Tuning a nanobody against a rhodanese-related sulfurtransferase

A proline set in a helix is the most distinctive residue at this site on a rhodanese-related sulfurtransferase from Gammaproteobacteria. Around its ring lie small nonpolar side chains, several charged ones and the strand that begins the target's chain.

The target sequence is: MIRELLVTEFDLSRDATIWDVRDAKSYAEGHLKGAVNRPIDGLSAEVLAAVPSGEPVYVLCGGGTKAPRAAALLDGFDAGREVVVLTGGTRKAKAEGLPIETGA

The starting nanobody (VHH) is: QVQLQESGGGLVQPGGSLRLSCAASGGDSSSLFLSWVRQAPGEGREWVSSIWTSFDIPFYADSVKGRFTIARDNVKNTLYLLMDSLKSDDTAVYYCAKDASGPRVTGIDHWGQGTQVTVSS

All structures and binding effects here are computed, and it would take experiments to confirm them. Numbering runs sequentially along each chain, with no antibody scheme, and mutations always belong to the binder.

At the start, the binder's CDR2 loop places W52, F55 and I57 against target P68 and F59 against target A72, while W52 and S54 hydrogen-bond to target E4. In CDR1, L32 touches target E4 and F33 touches target I2. In CDR3, S101 makes a backbone-to-backbone hydrogen bond with I2. Each variant is made from, and compared with, the running best.

What does F33Y + F55N do to the starting design?

Result: The pair is predicted to be very harmful, and the start remains the running best. Y33 adds a hydroxyl to the ring that met target I2, and N55 puts a small amide where a ring lay against target P68. Lost nonpolar contact is a plausible cause, but the variant cannot be placed reliably on the target.

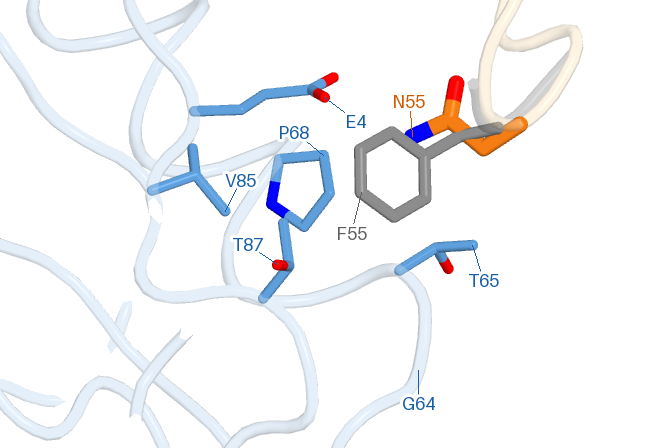
F55N, overlaid on the earlier design's pose near target P68 and V85, with the old side chain gray, the new one orange and target residues blue. Here and below, any dashes link polar atoms that lie close in one sampled model; the discussion ignores those that don't recur across predictions.

How does I57L + G102S fare?

Result: It is predicted to be helpful and becomes the running best. L57 keeps isoleucine's contacts with target T65, P68 and R69. In CDR3, where glycine only grazed target D75, serine forms a hydrogen bond to it. That bond may explain the gain, though leucine's shape could also contribute.

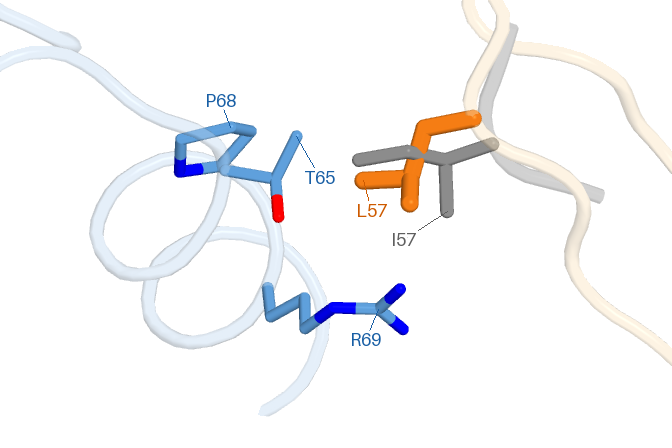
I57L beside target T65, P68 and R69.

What happens with W52Y + R104Q?

Result: This variant is predicted to be harmful and is set aside. Tryptophan spans target I2, P68, A71 and V85. Tyrosine still hydrogen-bonds to E4 and rests against E4 and P68, but loses the other contacts, suggesting that its ring covers too little. Q104 only brushes target A72 and G76, where arginine had no lasting contact.

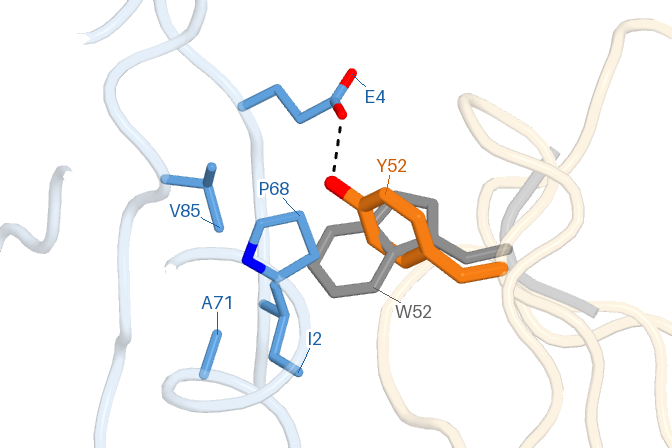
W52Y among target I2, E4, P68, A71 and V85.

What is the effect of adding two charges with L57K + S101D?

Result: They are predicted to be very harmful, and no dependable pose emerges. Lysine replaces a leucine that lay against target T65, P68 and R69, and might be repelled by the arginine. Aspartate brings a charge to the position whose backbone bonded to target I2. Either could be responsible.

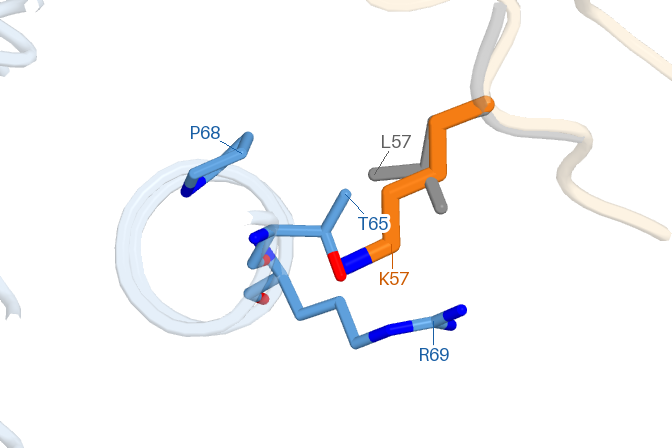
L57K, overlaid on the earlier design's pose, with target T65, P68 and R69.

How does the design respond to L32D + S101W?

Result: The change is predicted to be very harmful. In the running best, L32 lies against target I2 and E4. Aspartate holds neither contact, perhaps because E4 is also negatively charged. W101 keeps the backbone bond to I2 and adds contact with target M1 and R3, and binder W52 now leans on E4, but these additions do not rescue the variant.

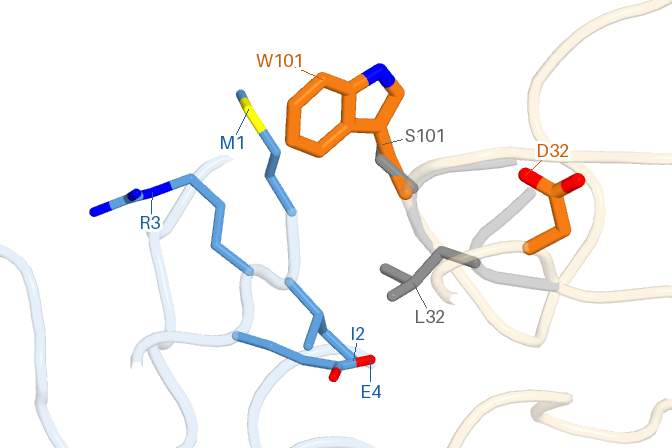
S101W and L32D along target M1, I2, R3 and E4.

What about two aspartates, L32D + L57D?

Result: Together they are predicted to be very harmful, leaving the binding pose uncertain. One replaces the leucine against target I2 and E4, the other the leucine against target T65, P68 and R69. Although D57 could in principle pair with R69, short charged side chains are probably poor substitutes for these nonpolar contacts.

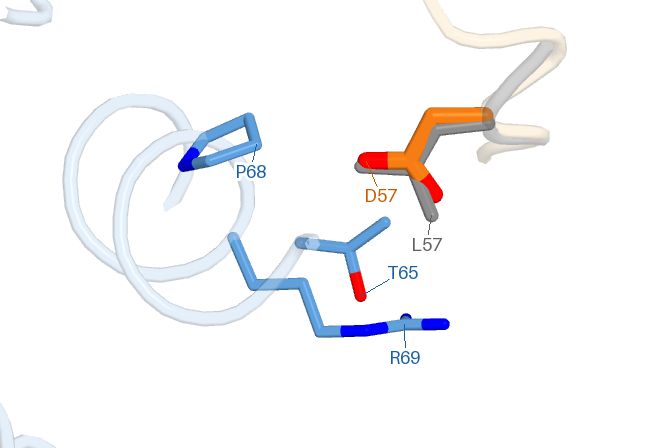
L57D, overlaid on the earlier design's pose, near target T65, P68 and R69.

Where does S54R + L57V lead?

Result: This CDR2 pair is predicted to be very harmful. R54 trades serine's hydrogen bond to target E4 for a salt bridge and close packing, while the shorter V57 keeps target P68 and R69 but loses T65. Binder W52 and P103 gain contact with E4 and I2, respectively. Arginine's bulk or valine's shorter reach may outweigh the salt bridge.

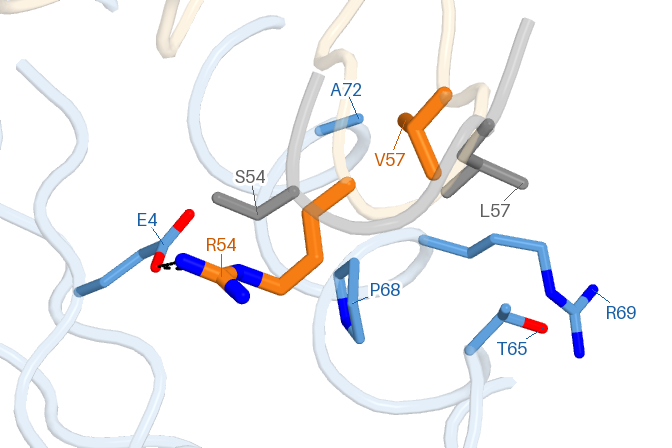
L57V and S54R with target E4, T65, P68 and R69.

What does S101G + P103M do in CDR3?

Result: It is predicted to be helpful, and both mutations join the running best. G101 keeps the bond to target I2, which needs only backbone atoms. M103 settles against target A72, whereas proline merely skimmed I2, A72 and D75. Binder R104 gains contact with target A79, while S102 loses its hydrogen bond to D75. A more flexible loop may be finding a better fit.

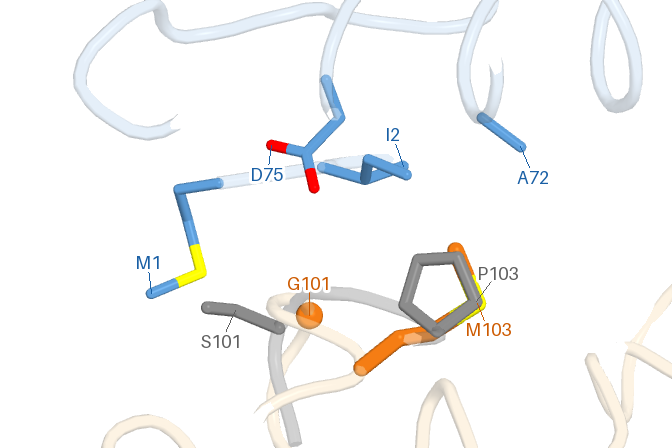
S101G and P103M near target M1, I2, A72 and D75.

How does W52H + A100G compare?

Result: The variant is predicted to be very harmful and has no trustworthy pose. Histidine can hydrogen-bond, but its small ring is unlikely to cover target I2, P68, A71 and V85 as tryptophan does. Binder A100 had only faint contact with target M1 and I2, so position 52 is the likelier cause.

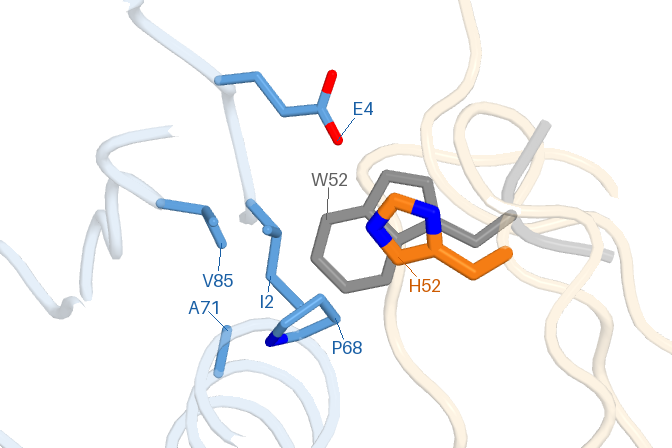
W52H with target I2, E4, P68, A71 and V85.

What follows from making two aromatic residues aliphatic, W52L + F59I?

Result: The swap is predicted to be very harmful, and the complex cannot be modelled with confidence. Leucine lacks both tryptophan's broad face and its side-chain hydrogen-bond donor for target E4. Isoleucine replaces the ring that rested on target A72. Nonpolar character alone appears insufficient at one or both positions.

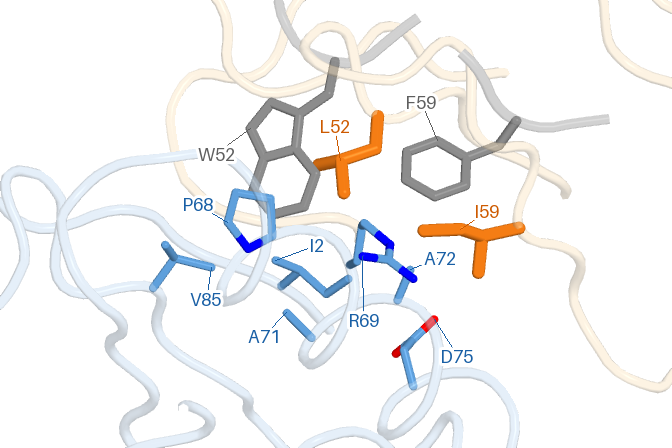
W52L and F59I facing target I2, P68, A71, A72 and V85.

What comes of D99L + G107S?

Result: These CDR3 mutations are predicted to be helpful and are carried forward. Neither position has a stable contact with the target before or after. Elsewhere, binder F33 loses its packing against target I2, and M103 its packing against target A72. The contacts do not explain the gain, though an effect on loop shape is possible.

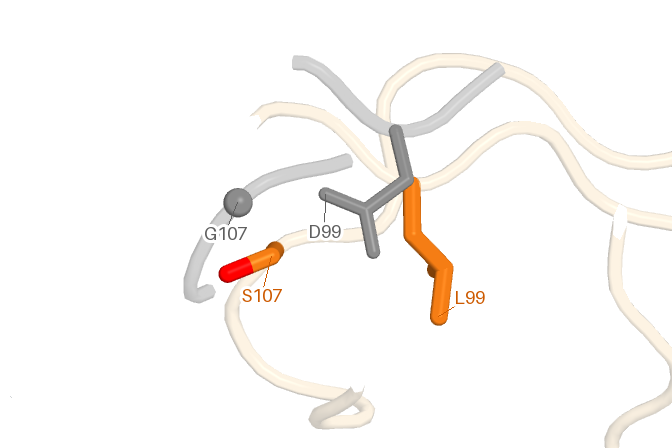
D99L and G107S, with no target residue near enough to draw.

How do two glutamines, L32Q + L57Q, perform?

Result: They are predicted to be harmful and are not kept. Q32 exchanges packing against target I2 and E4 for a hydrogen bond to the I2 backbone. Q57 touches target T65 and R69, whereas leucine in the running best touches T65 and P68. Binder W52 and F59 pick up contact with E4 and R69, respectively, but the new interactions seem not to replace what the leucines supplied.

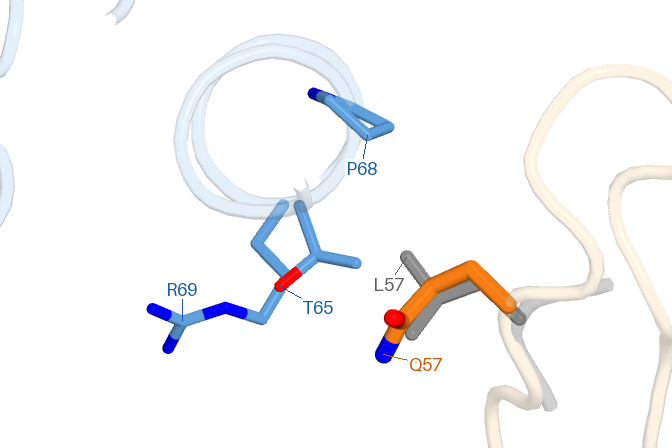
L57Q next to target T65, P68 and R69.

What does L32H + F55K bring?

Result: It is predicted to be very harmful, with no reliable placement on the target. Histidine replaces the leucine against target I2 and E4, and lysine replaces a ring that now contacts both target P68 and V85. A charge probably suits that nonpolar patch poorly, although the two effects cannot be separated.

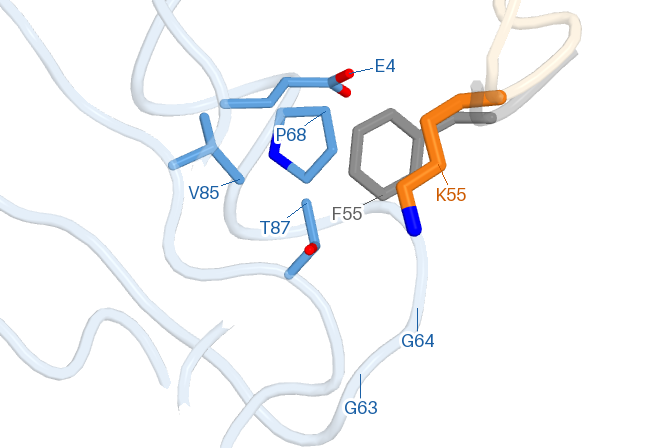
F55K near target E4, P68, V85 and T87.

How does F55Y + F59M turn out?

Result: Conservative as it looks, the pair is predicted to be very harmful. Y55 retains target P68 and V85 and also reaches G64 and T65, while M59 gives up phenylalanine's contact with target A72. That loss is the visible explanation, but accommodating tyrosine's hydroxyl may carry a cost too.

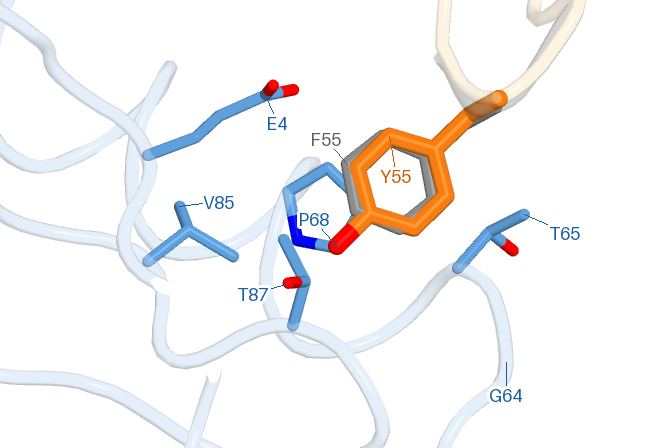
F55Y among target G64, T65, P68 and V85.

What is the outcome of F55S + S102H?

Result: This combination is predicted to be very harmful. Serine loses the ring's contacts with target P68 and V85. H102 meets target M1, where S102 only grazed D75, and binder R104 loses its hydrogen bond to the D75 backbone and its contact with target A79. Binder F33, W52 and M103 gain packing, apparently too little to offset the losses in both loops.

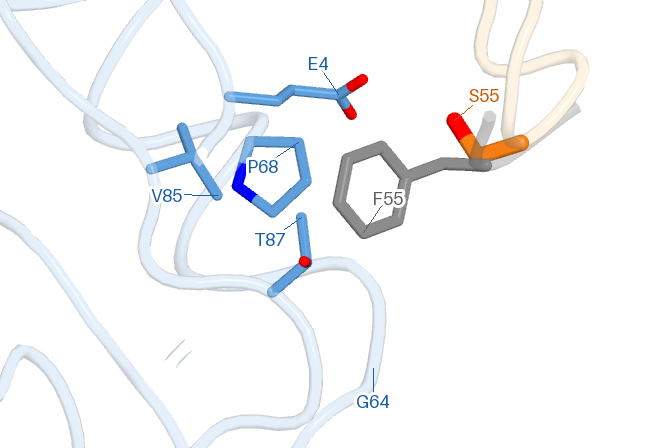
F55S beside target G64, P68 and V85.

What changes with S54Y + R104N?

Result: The pair is predicted to be harmless but no improvement, so the running best stands. Y54 replaces the hydrogen bond to target E4 with packing against E4 and T87. N104 gives up arginine's salt bridge and hydrogen bond to target D75 and scarcely reaches A79, while binder M103 regains target A72. Either these polar bonds matter little or the new packing compensates.

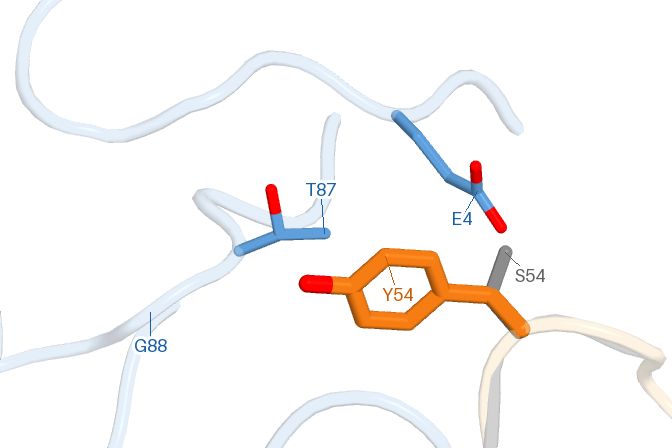
S54Y with target E4, T87 and G88.

How does F33L + S102V affect the design?

Result: It is predicted to be very harmful, which the contacts do little to explain. L33 loses an already faint contact with target I2, V102 brushes target D75 just as serine did, and binder W52 gains contact with target E4. One or both original residues may help shape the loops.

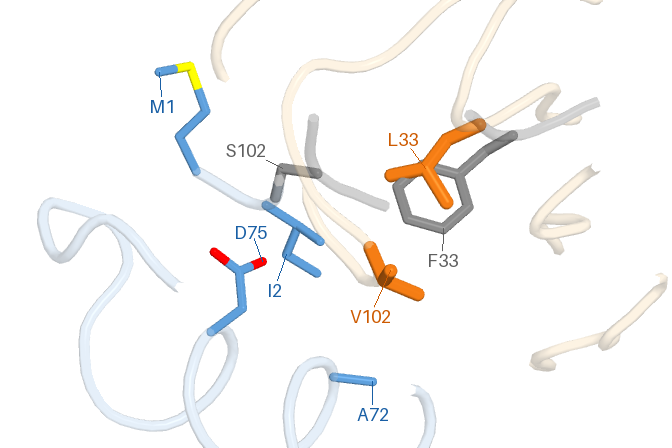
S102V and F33L near target M1, I2, A72 and D75.

What happens when A100G + G101S shifts a glycine along CDR3?

Result: The shift is predicted to be harmless, with no real gain, and is not adopted. Position 100 stays clear of the target, while S101 keeps the backbone bond to target I2 and adds contact with M1. Tolerance of A100G here supports the inference that W52H caused the harm when those two were paired.

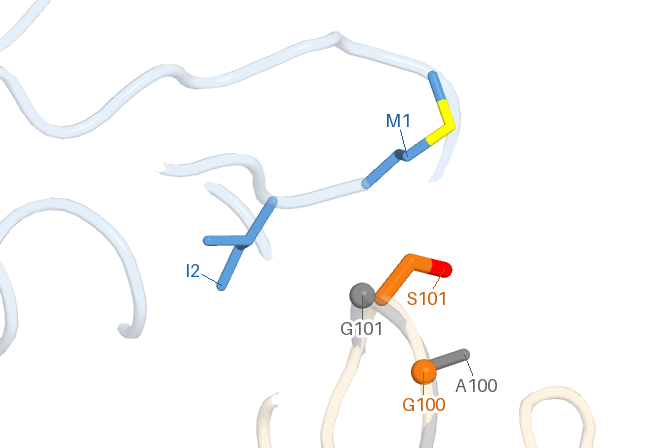
G101S and A100G beside target M1 and I2.

What does W52Q + L57I do?

Result: The variant is predicted to be very harmful. Q52 keeps the hydrogen bond to target E4 but loses the packing against I2, P68, A71 and V85. I57 touches target T65, P68 and R69, as it did at the start. Binder F55 loses target V85 and R104 its salt bridge, though F33 regains target I2. The E4 bond alone seems unable to stand in for tryptophan's ring.

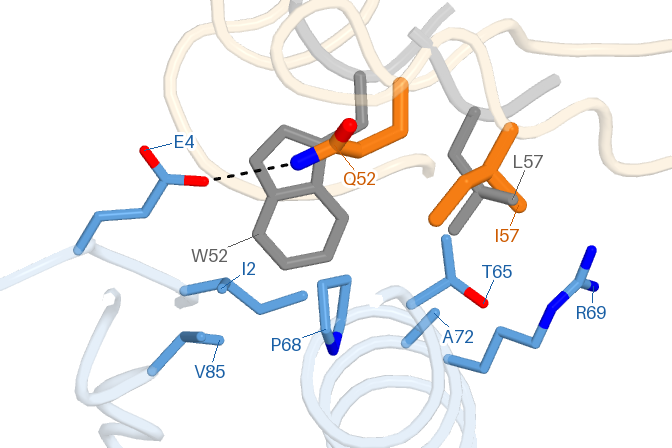
W52Q and L57I with target I2, E4, T65, P68, R69 and V85.

The best design overall carries I57L + D99L + S101G + G102S + P103M + G107S and is predicted to be far better than the start.

Its sequence is: QVQLQESGGGLVQPGGSLRLSCAASGGDSSSLFLSWVRQAPGEGREWVSSIWTSFDLPFYADSVKGRFTIARDNVKNTLYLLMDSLKSDDTAVYYCAKLAGSMRVTSIDHWGQGTQVTVSS

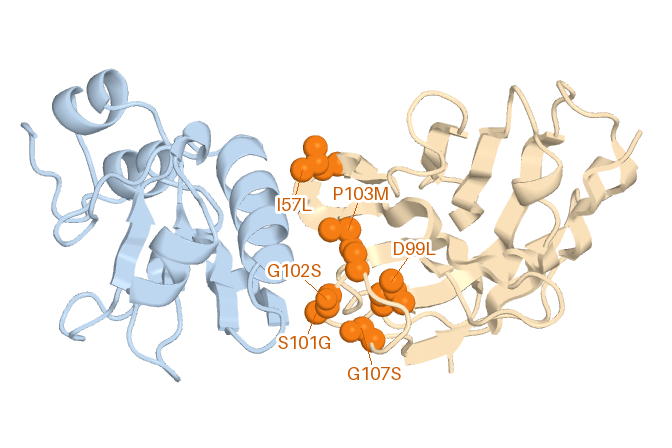
The whole final complex, with the target pale blue, the binder pale orange and side chains that differ from the start as orange spheres.

The predictions favor a binder that covers the nonpolar surface around target P68 with large CDR2 side chains. Tryptophan at 52 reaches target I2, P68, A71 and V85 while hydrogen-bonding to E4, and every variant replacing it fares worse. Around it, the preferred residues are phenylalanine at 55 for target P68 and V85, leucine at 57 for T65 and P68, phenylalanine at 59 for A72, and leucine at 32 in CDR1 for I2 and E4. Since all mutations come in pairs, these individual preferences are inferences.

In CDR3, the predictions favor a backbone bond from position 101 to target I2, which glycine or serine can supply. Binder R104 engages target D75 and A79, and S54 in CDR2 bonds to E4, but these two can change together to asparagine and tyrosine without predicted cost. Residues with little or no contact also count: the models prefer L99 with S107, and F33 with S102. They disfavor variants that shrink the aromatic rings or put charged or polar side chains at 32, 55 or 57, even where new contacts appear in exchange.